A binder for this site on formamidopyrimidine-DNA glycosylase, a DNA repair enzyme from Anaerovibrio lipolyticus, faces a mixed chemical problem. Exposed leucines and aromatic rings sit among arginines and lysine, so it must cover greasy surface while accommodating positive charge.

Target sequence: MGTLYAMPIDELWRISGLSSMGPEPLSDDFTLEYLITGLKKRKGNIKALLLNQQFIGGLGNIYVDECLAIAGIRPERSADSITNEESARLFCAINRVIHEGIEHGGTTFRDYRDGVGQSGTHQFHLYVYGRKSLPCLKCGTPIIKTEVAGRGTHYCPNCQQ

Starting nanobody: QVQLQESGGGSVQAGGSLKLSCAASGRTSGIYYYGWFRQAPGQDREFVATIDISGFTNYADSVKGRFTISRDNAKNTGYLQMNSLKPEDTAVYYCAATQIRGIDGDDEETYWGQGTQVTVSS

Residues are numbered sequentially along each chain, not by an antibody scheme. All structures and binding changes here are a computational model's predictions, not observations. Each candidate mutates the nanobody's parent sequence, the best design so far, and is compared with it.

## Candidate 1

R101→Y and G105→S alter the binder's CDR3. R101 has no stable contact, while the G105 backbone hydrogen-bonds to target Y129. Can this loop take a ring and a serine?

Prediction: The pair is disfavored by the calculation, with no reliable pose. The loop may need glycine's flexibility, though either mutation could be responsible.

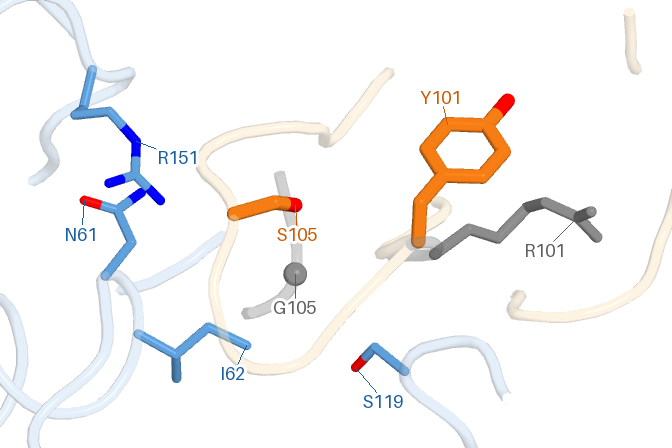
G105→S and R101→Y overlaid on the parent's pose near target N61, I62 and R151, with old side chains gray, new ones orange and target residues blue. These views use one predicted model apiece and draw its polar contacts as dashes; the text counts only contacts that most of the models share.

## Candidate 2

Y33→F removes a CDR1 hydroxyl, and I100→L reshapes a CDR3 side chain resting on target Y129. Y33 hydrogen-bonds to the backbone of that tyrosine and lies against target G130 and R131. Are such conservative mutations tolerated?

Prediction: The calculation disfavors them. F33 keeps the packing but loses the hydrogen bond, a plausible cost. L100 adds target F109, while binder E108 shifts from target Y129 and G130 toward K145.

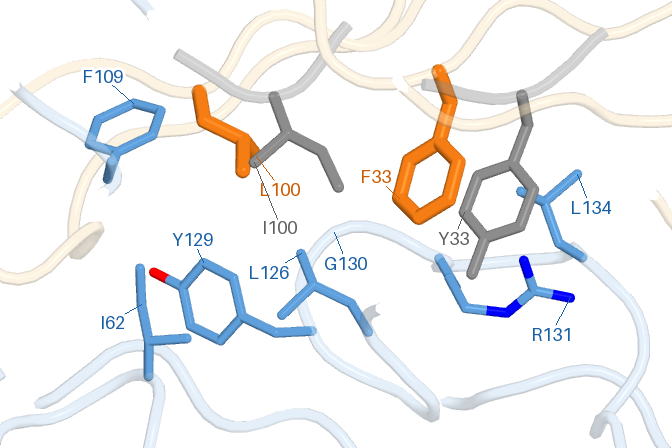
Y33→F and I100→L with target F109, Y129, G130 and R131.

## Candidate 3

T98→S and D104→V both fall in CDR3. T98 touches target G130. D104 nestles against target G60 and N61, hydrogen-bonds to the N61 backbone and forms a salt bridge with R151. Can valine stand in for aspartate?

Prediction: This candidate is strongly disfavored, and its placement is uncertain. Valine cannot supply a carboxylate's polar bonds, which may explain the drop.

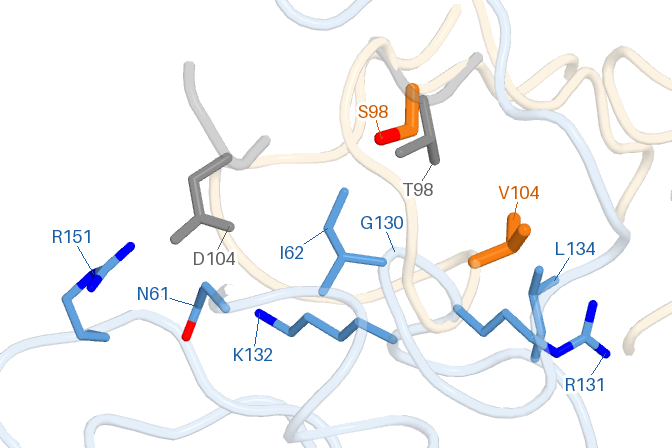
D104→V and T98→S overlaid on the parent's pose near target N61, G130 and R151.

## Candidate 4

T50→L enlarges a CDR2 residue touching target L134. D106→E lengthens a CDR3 acid paired with target R151. Is there room for both?

Prediction: The calculation strongly disfavors them and settles on no dependable pose. Crowding at L134 or a misplaced charge could be the cause.

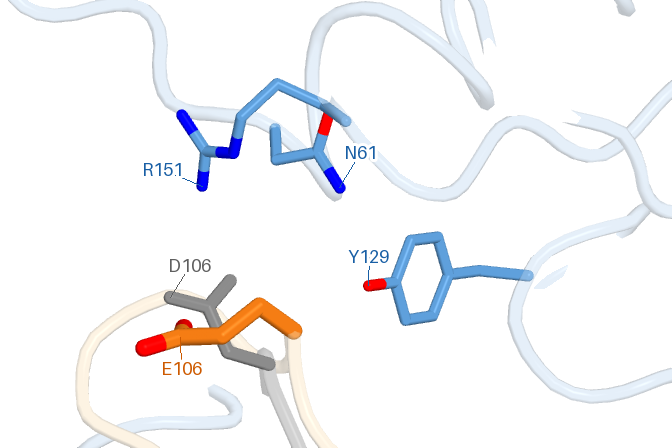
D106→E with target N61, Y129 and R151.

## Candidate 5

Y32→N replaces a CDR1 ring lying on target L126, and T98→V removes a hydroxyl beside target G130. What comes of this exchange of polarity?

Prediction: It is disfavored, leaving the binding geometry unclear. Asparagine may cover nonpolar surface poorly, or the threonine hydroxyl may support CDR3.

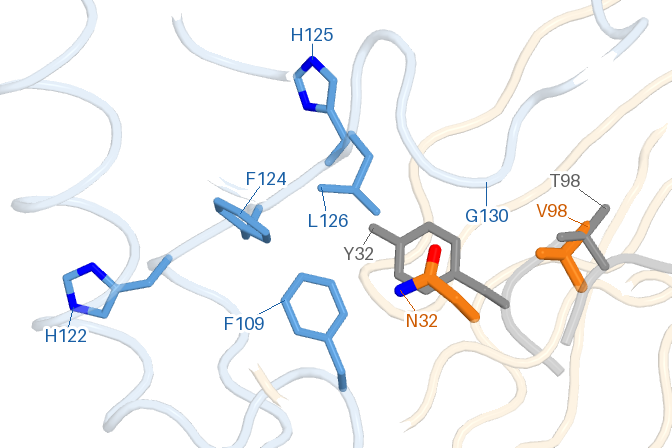
Y32→N and T98→V with target H125, L126 and G130.

## Candidate 6

I53→A trims a CDR2 residue with no lasting contact. E108→Q neutralizes a CDR3 acid that lies on target Y129 and G130 and pairs with K145. Will an amide do?

Prediction: The pair is strongly disfavored, with no trustworthy pose. Losing the charge opposite K145 is a likely contributor.

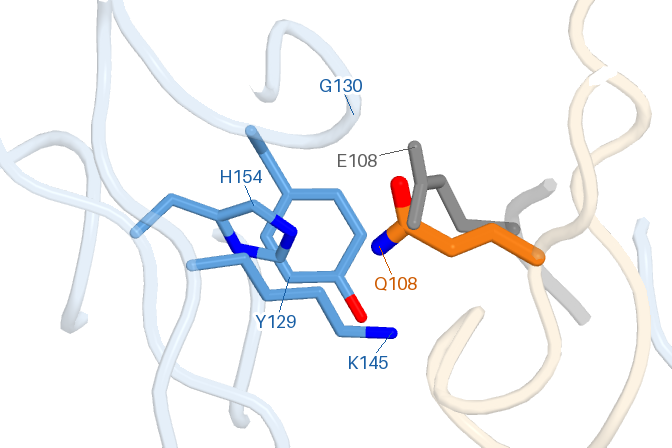
E108→Q with target Y129, G130, K145 and H154.

## Candidate 7

G30→E adds an acid at a CDR1 position with no regular partner. N58→Y enlarges a CDR2 residue that only grazes target R131, P135 and L137. What do the larger side chains bring?

Prediction: The calculation favors them, and this becomes the parent sequence. Y58 lies against target P135 and L137, and binder Y33 now reaches target L134. E30 finds no steady partner, so better nonpolar coverage is the likelier explanation.

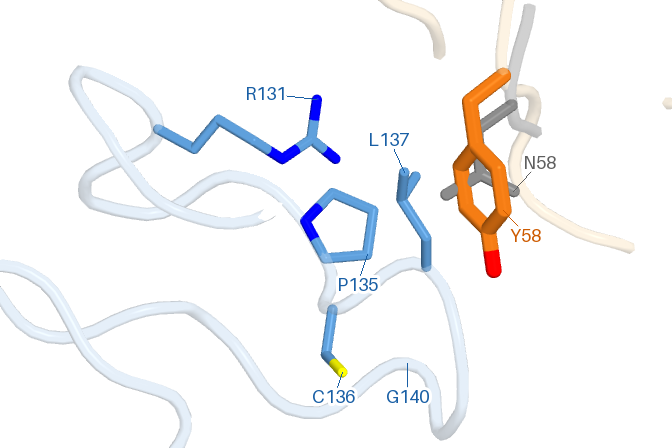
N58→Y with target R131, P135 and L137.

## Candidate 8

T98→V, beside target G130, now accompanies D104→L, which replaces the acid bonded to target N61 and R151. Does a larger hydrophobe suit this spot?

Prediction: The mutations are strongly disfavored, and no clear pose emerges. Leucine, like valine, probably leaves polar partners unsatisfied, but both candidates also change T98.

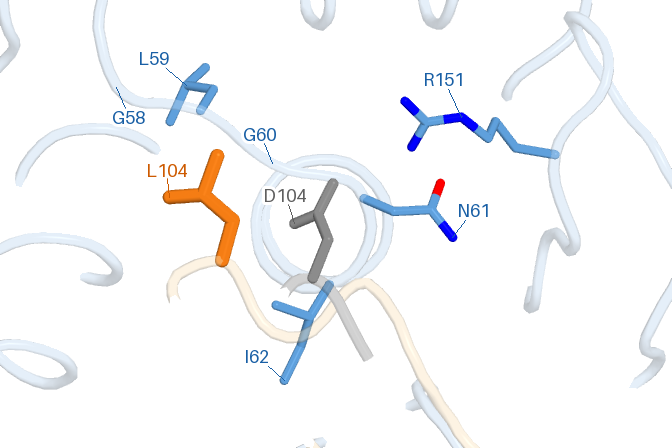
D104→L with target G60, N61 and R151.

## Candidate 9

Y32→V shrinks the residue on target L126. E108→D shortens the acid that touches target Y129 and G130 and pairs with K145. Can shorter side chains serve?

Prediction: This pair is favored and carried forward. V32 meets target Y112 and R113, while D108 keeps the K145 salt bridge and hydrogen-bonds to target H154. Binder E30 now pairs with target R113, and binder D52 bonds to target Y112. The smaller residues may let the loops settle against new partners.

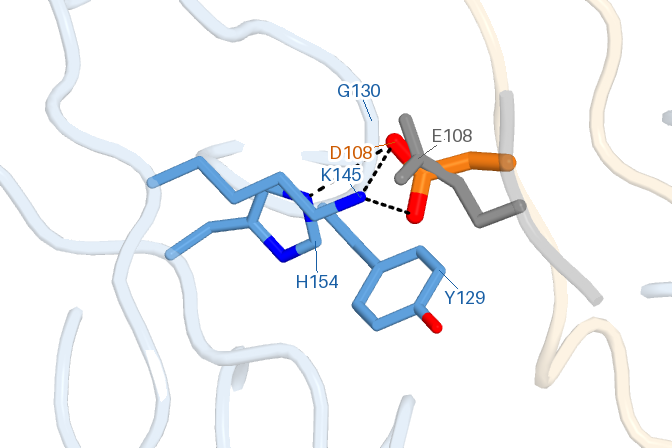
E108→D with target Y129, G130, K145 and H154.

## Candidate 10

I103→V trims a CDR3 residue that brushes target F109, R110 and R113. D108→G removes the side chain bonded to target K145 and H154. Can the loop spare them?

Prediction: The calculation strongly disfavors this candidate and cannot place it confidently. As with glutamine at 108, the missing negative charge is a reasonable suspect.

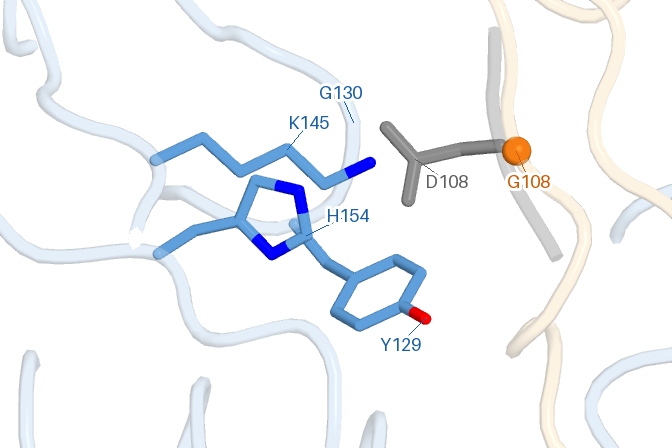
D108→G with target Y129, K145 and H154.

## Candidate 11

D52→N neutralizes the CDR2 residue that touches and hydrogen-bonds to target Y112. G105→A adds a methyl where the backbone bonds to target Y129. How much do such small differences matter?

Prediction: They are strongly disfavored, with the pose unresolved. Alanine, like serine, may distort a turn suited to glycine, and asparagine may bond less well to Y112.

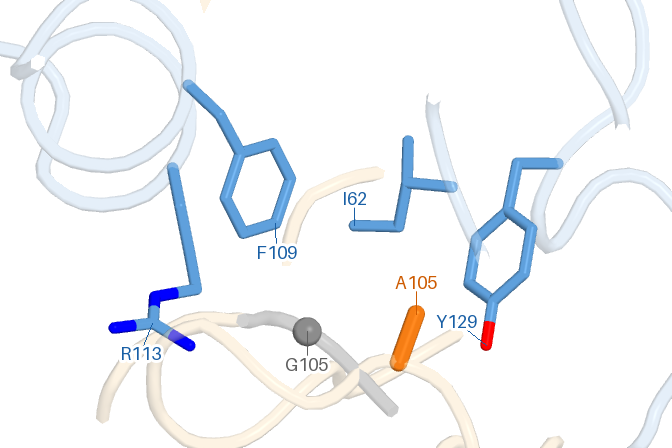
G105→A overlaid on the parent's pose near target F109, R113 and Y129.

## Candidate 12

I53→F puts a ring where the binder now touches target Y112 and G115. I100→Q makes polar a residue that lies against target F109, Y129 and G130 and bonds through its backbone to R113. Do these suit their aromatic neighbors?

Prediction: The calculation strongly disfavors the pair, giving no credible pose. Glutamine probably fills the nonpolar patch poorly, and phenylalanine may be too bulky.

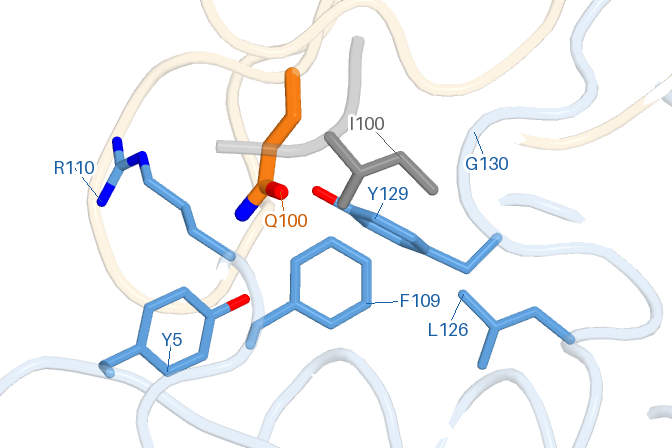
I100→Q with target F109, Y129 and G130.

## Candidate 13

Y33→A removes the ring that spans target G130, R131 and L134 and bonds to the Y129 backbone. D52→Y adds a ring in place of the acid bonded to target Y112. Can one tyrosine compensate for another?

Prediction: The swap is strongly disfavored, and its pose is uncertain. It likely leaves a gap at 33 while crowding 52.

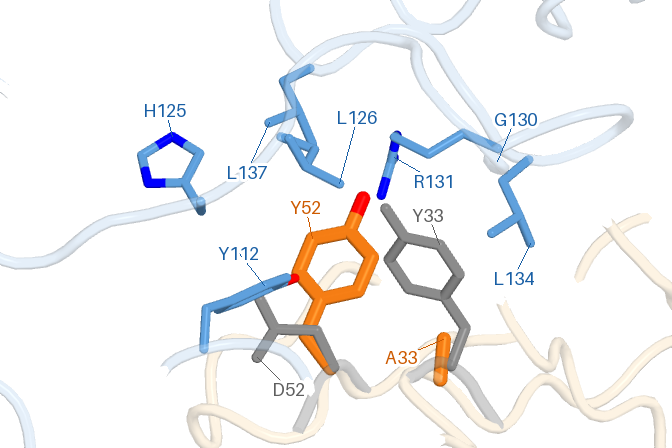
Y33→A and D52→Y overlaid on the parent's pose near target Y112, G130, R131 and L134.

## Candidate 14

E30→S removes an acid that pairs with target R113 but also sits near the like charge of target D114. D107→N alters a CDR3 residue with no persistent contact. Does attraction or repulsion count for more?

Prediction: These mutations are disfavored. S30 still touches R113 and hydrogen-bonds to D114, while N107 stays unengaged. The lost salt bridge seems to outweigh the relief, although both mutations remove negative charge.

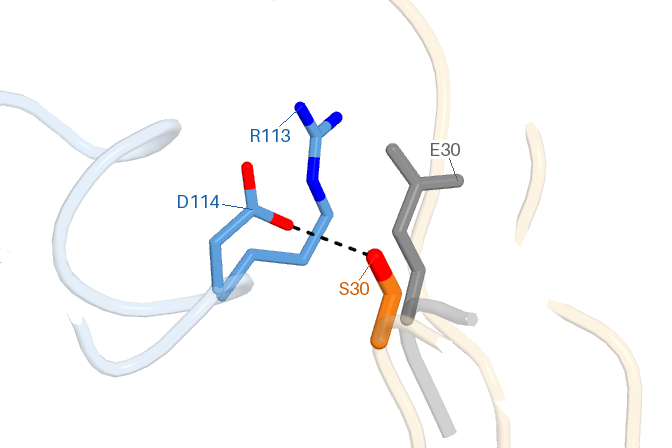
E30→S with target R113 and D114.

## Candidate 15

I53→P and F56→L both alter CDR2. I53 rests on target Y112 and G115, and F56 on target L137. How does a stiffer, slimmer loop fare?

Prediction: It is favored by the calculation and becomes the parent sequence. P53 meets target Y112 and R113, L56 touches target H125 as well as L137, and binder D52 gains a hydrogen bond to H125. Proline may hold the loop in a shape that fits more closely.

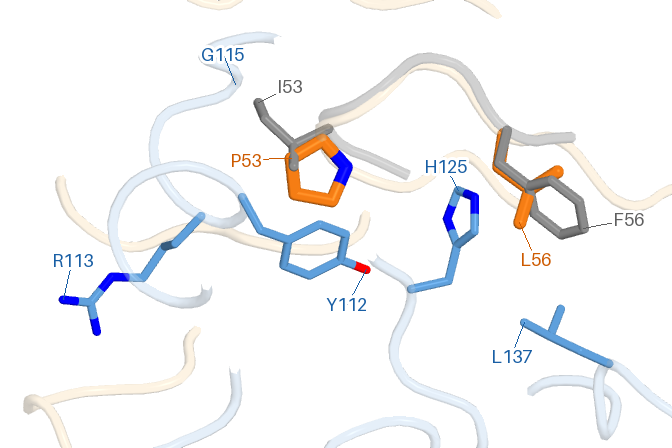
I53→P and F56→L with target Y112, R113, H125 and L137.

## Candidate 16

I103→L and D106→N change loosely engaged CDR3 residues. I103 skims target G2, I62, F109 and R110, and D106 now only grazes target Y129. Will firmer contacts follow?

Prediction: The calculation disfavors this candidate. L103 rests on target R110 and N106 hydrogen-bonds to target R151, but binder I100 loses target G130. The contacts do not clearly explain the decline.

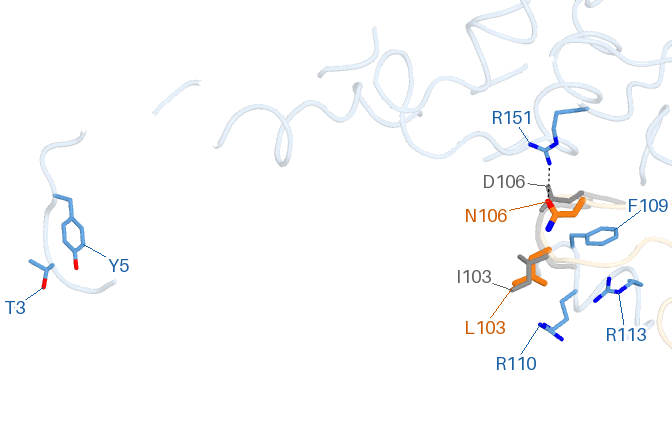
I103→L and D106→N with target F109, R110 and R151.

## What the predictions favor

The best design is candidate 15, which carries G30→E, Y32→V, I53→P, F56→L, N58→Y and E108→D. It is strongly favored over the start, with a confidently predicted interface.

Final sequence: QVQLQESGGGSVQAGGSLKLSCAASGRTSEIVYYGWFRQAPGQDREFVATIDPSGLTYYADSVKGRFTISRDNAKNTGYLQMNSLKPEDTAVYYCAATQIRGIDGDDDETYWGQGTQVTVSS

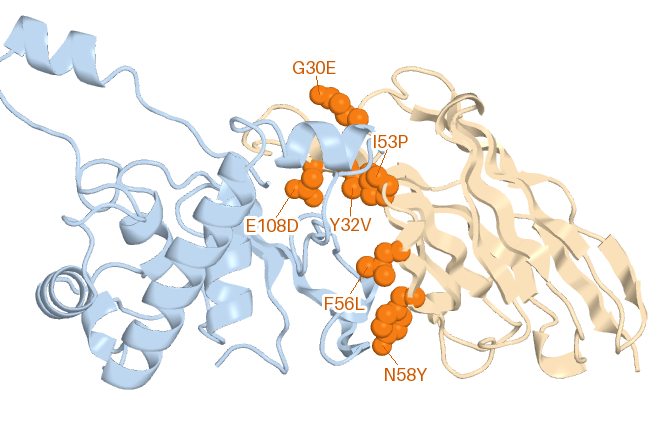
The final complex, with the target pale blue, the binder pale orange and side chains that differ from the start as orange spheres.

Mutations come in pairs, so preferences at single positions remain inferences. The predictions favor nonpolar coverage of target L134, P135 and L137 by binder F37, F47, T50, L56 and Y58. Binder Y33 joins this patch and offers a hydroxyl to the target's Y129 backbone, while binder I100 covers target F109 and Y129. Compact residues, binder V32 and P53, suit the surface around target Y112 and R113.

Acids are favored where they have specific partners: binder E30 with target R113, D52 with target Y112 and H125, D104 with the target's N61 backbone, and D108 with target K145 and H154. The predictions argue against removing these charges, replacing binder T98, Y33 or I100, or adding a side chain at binder G105, whose backbone bonds to target Y129.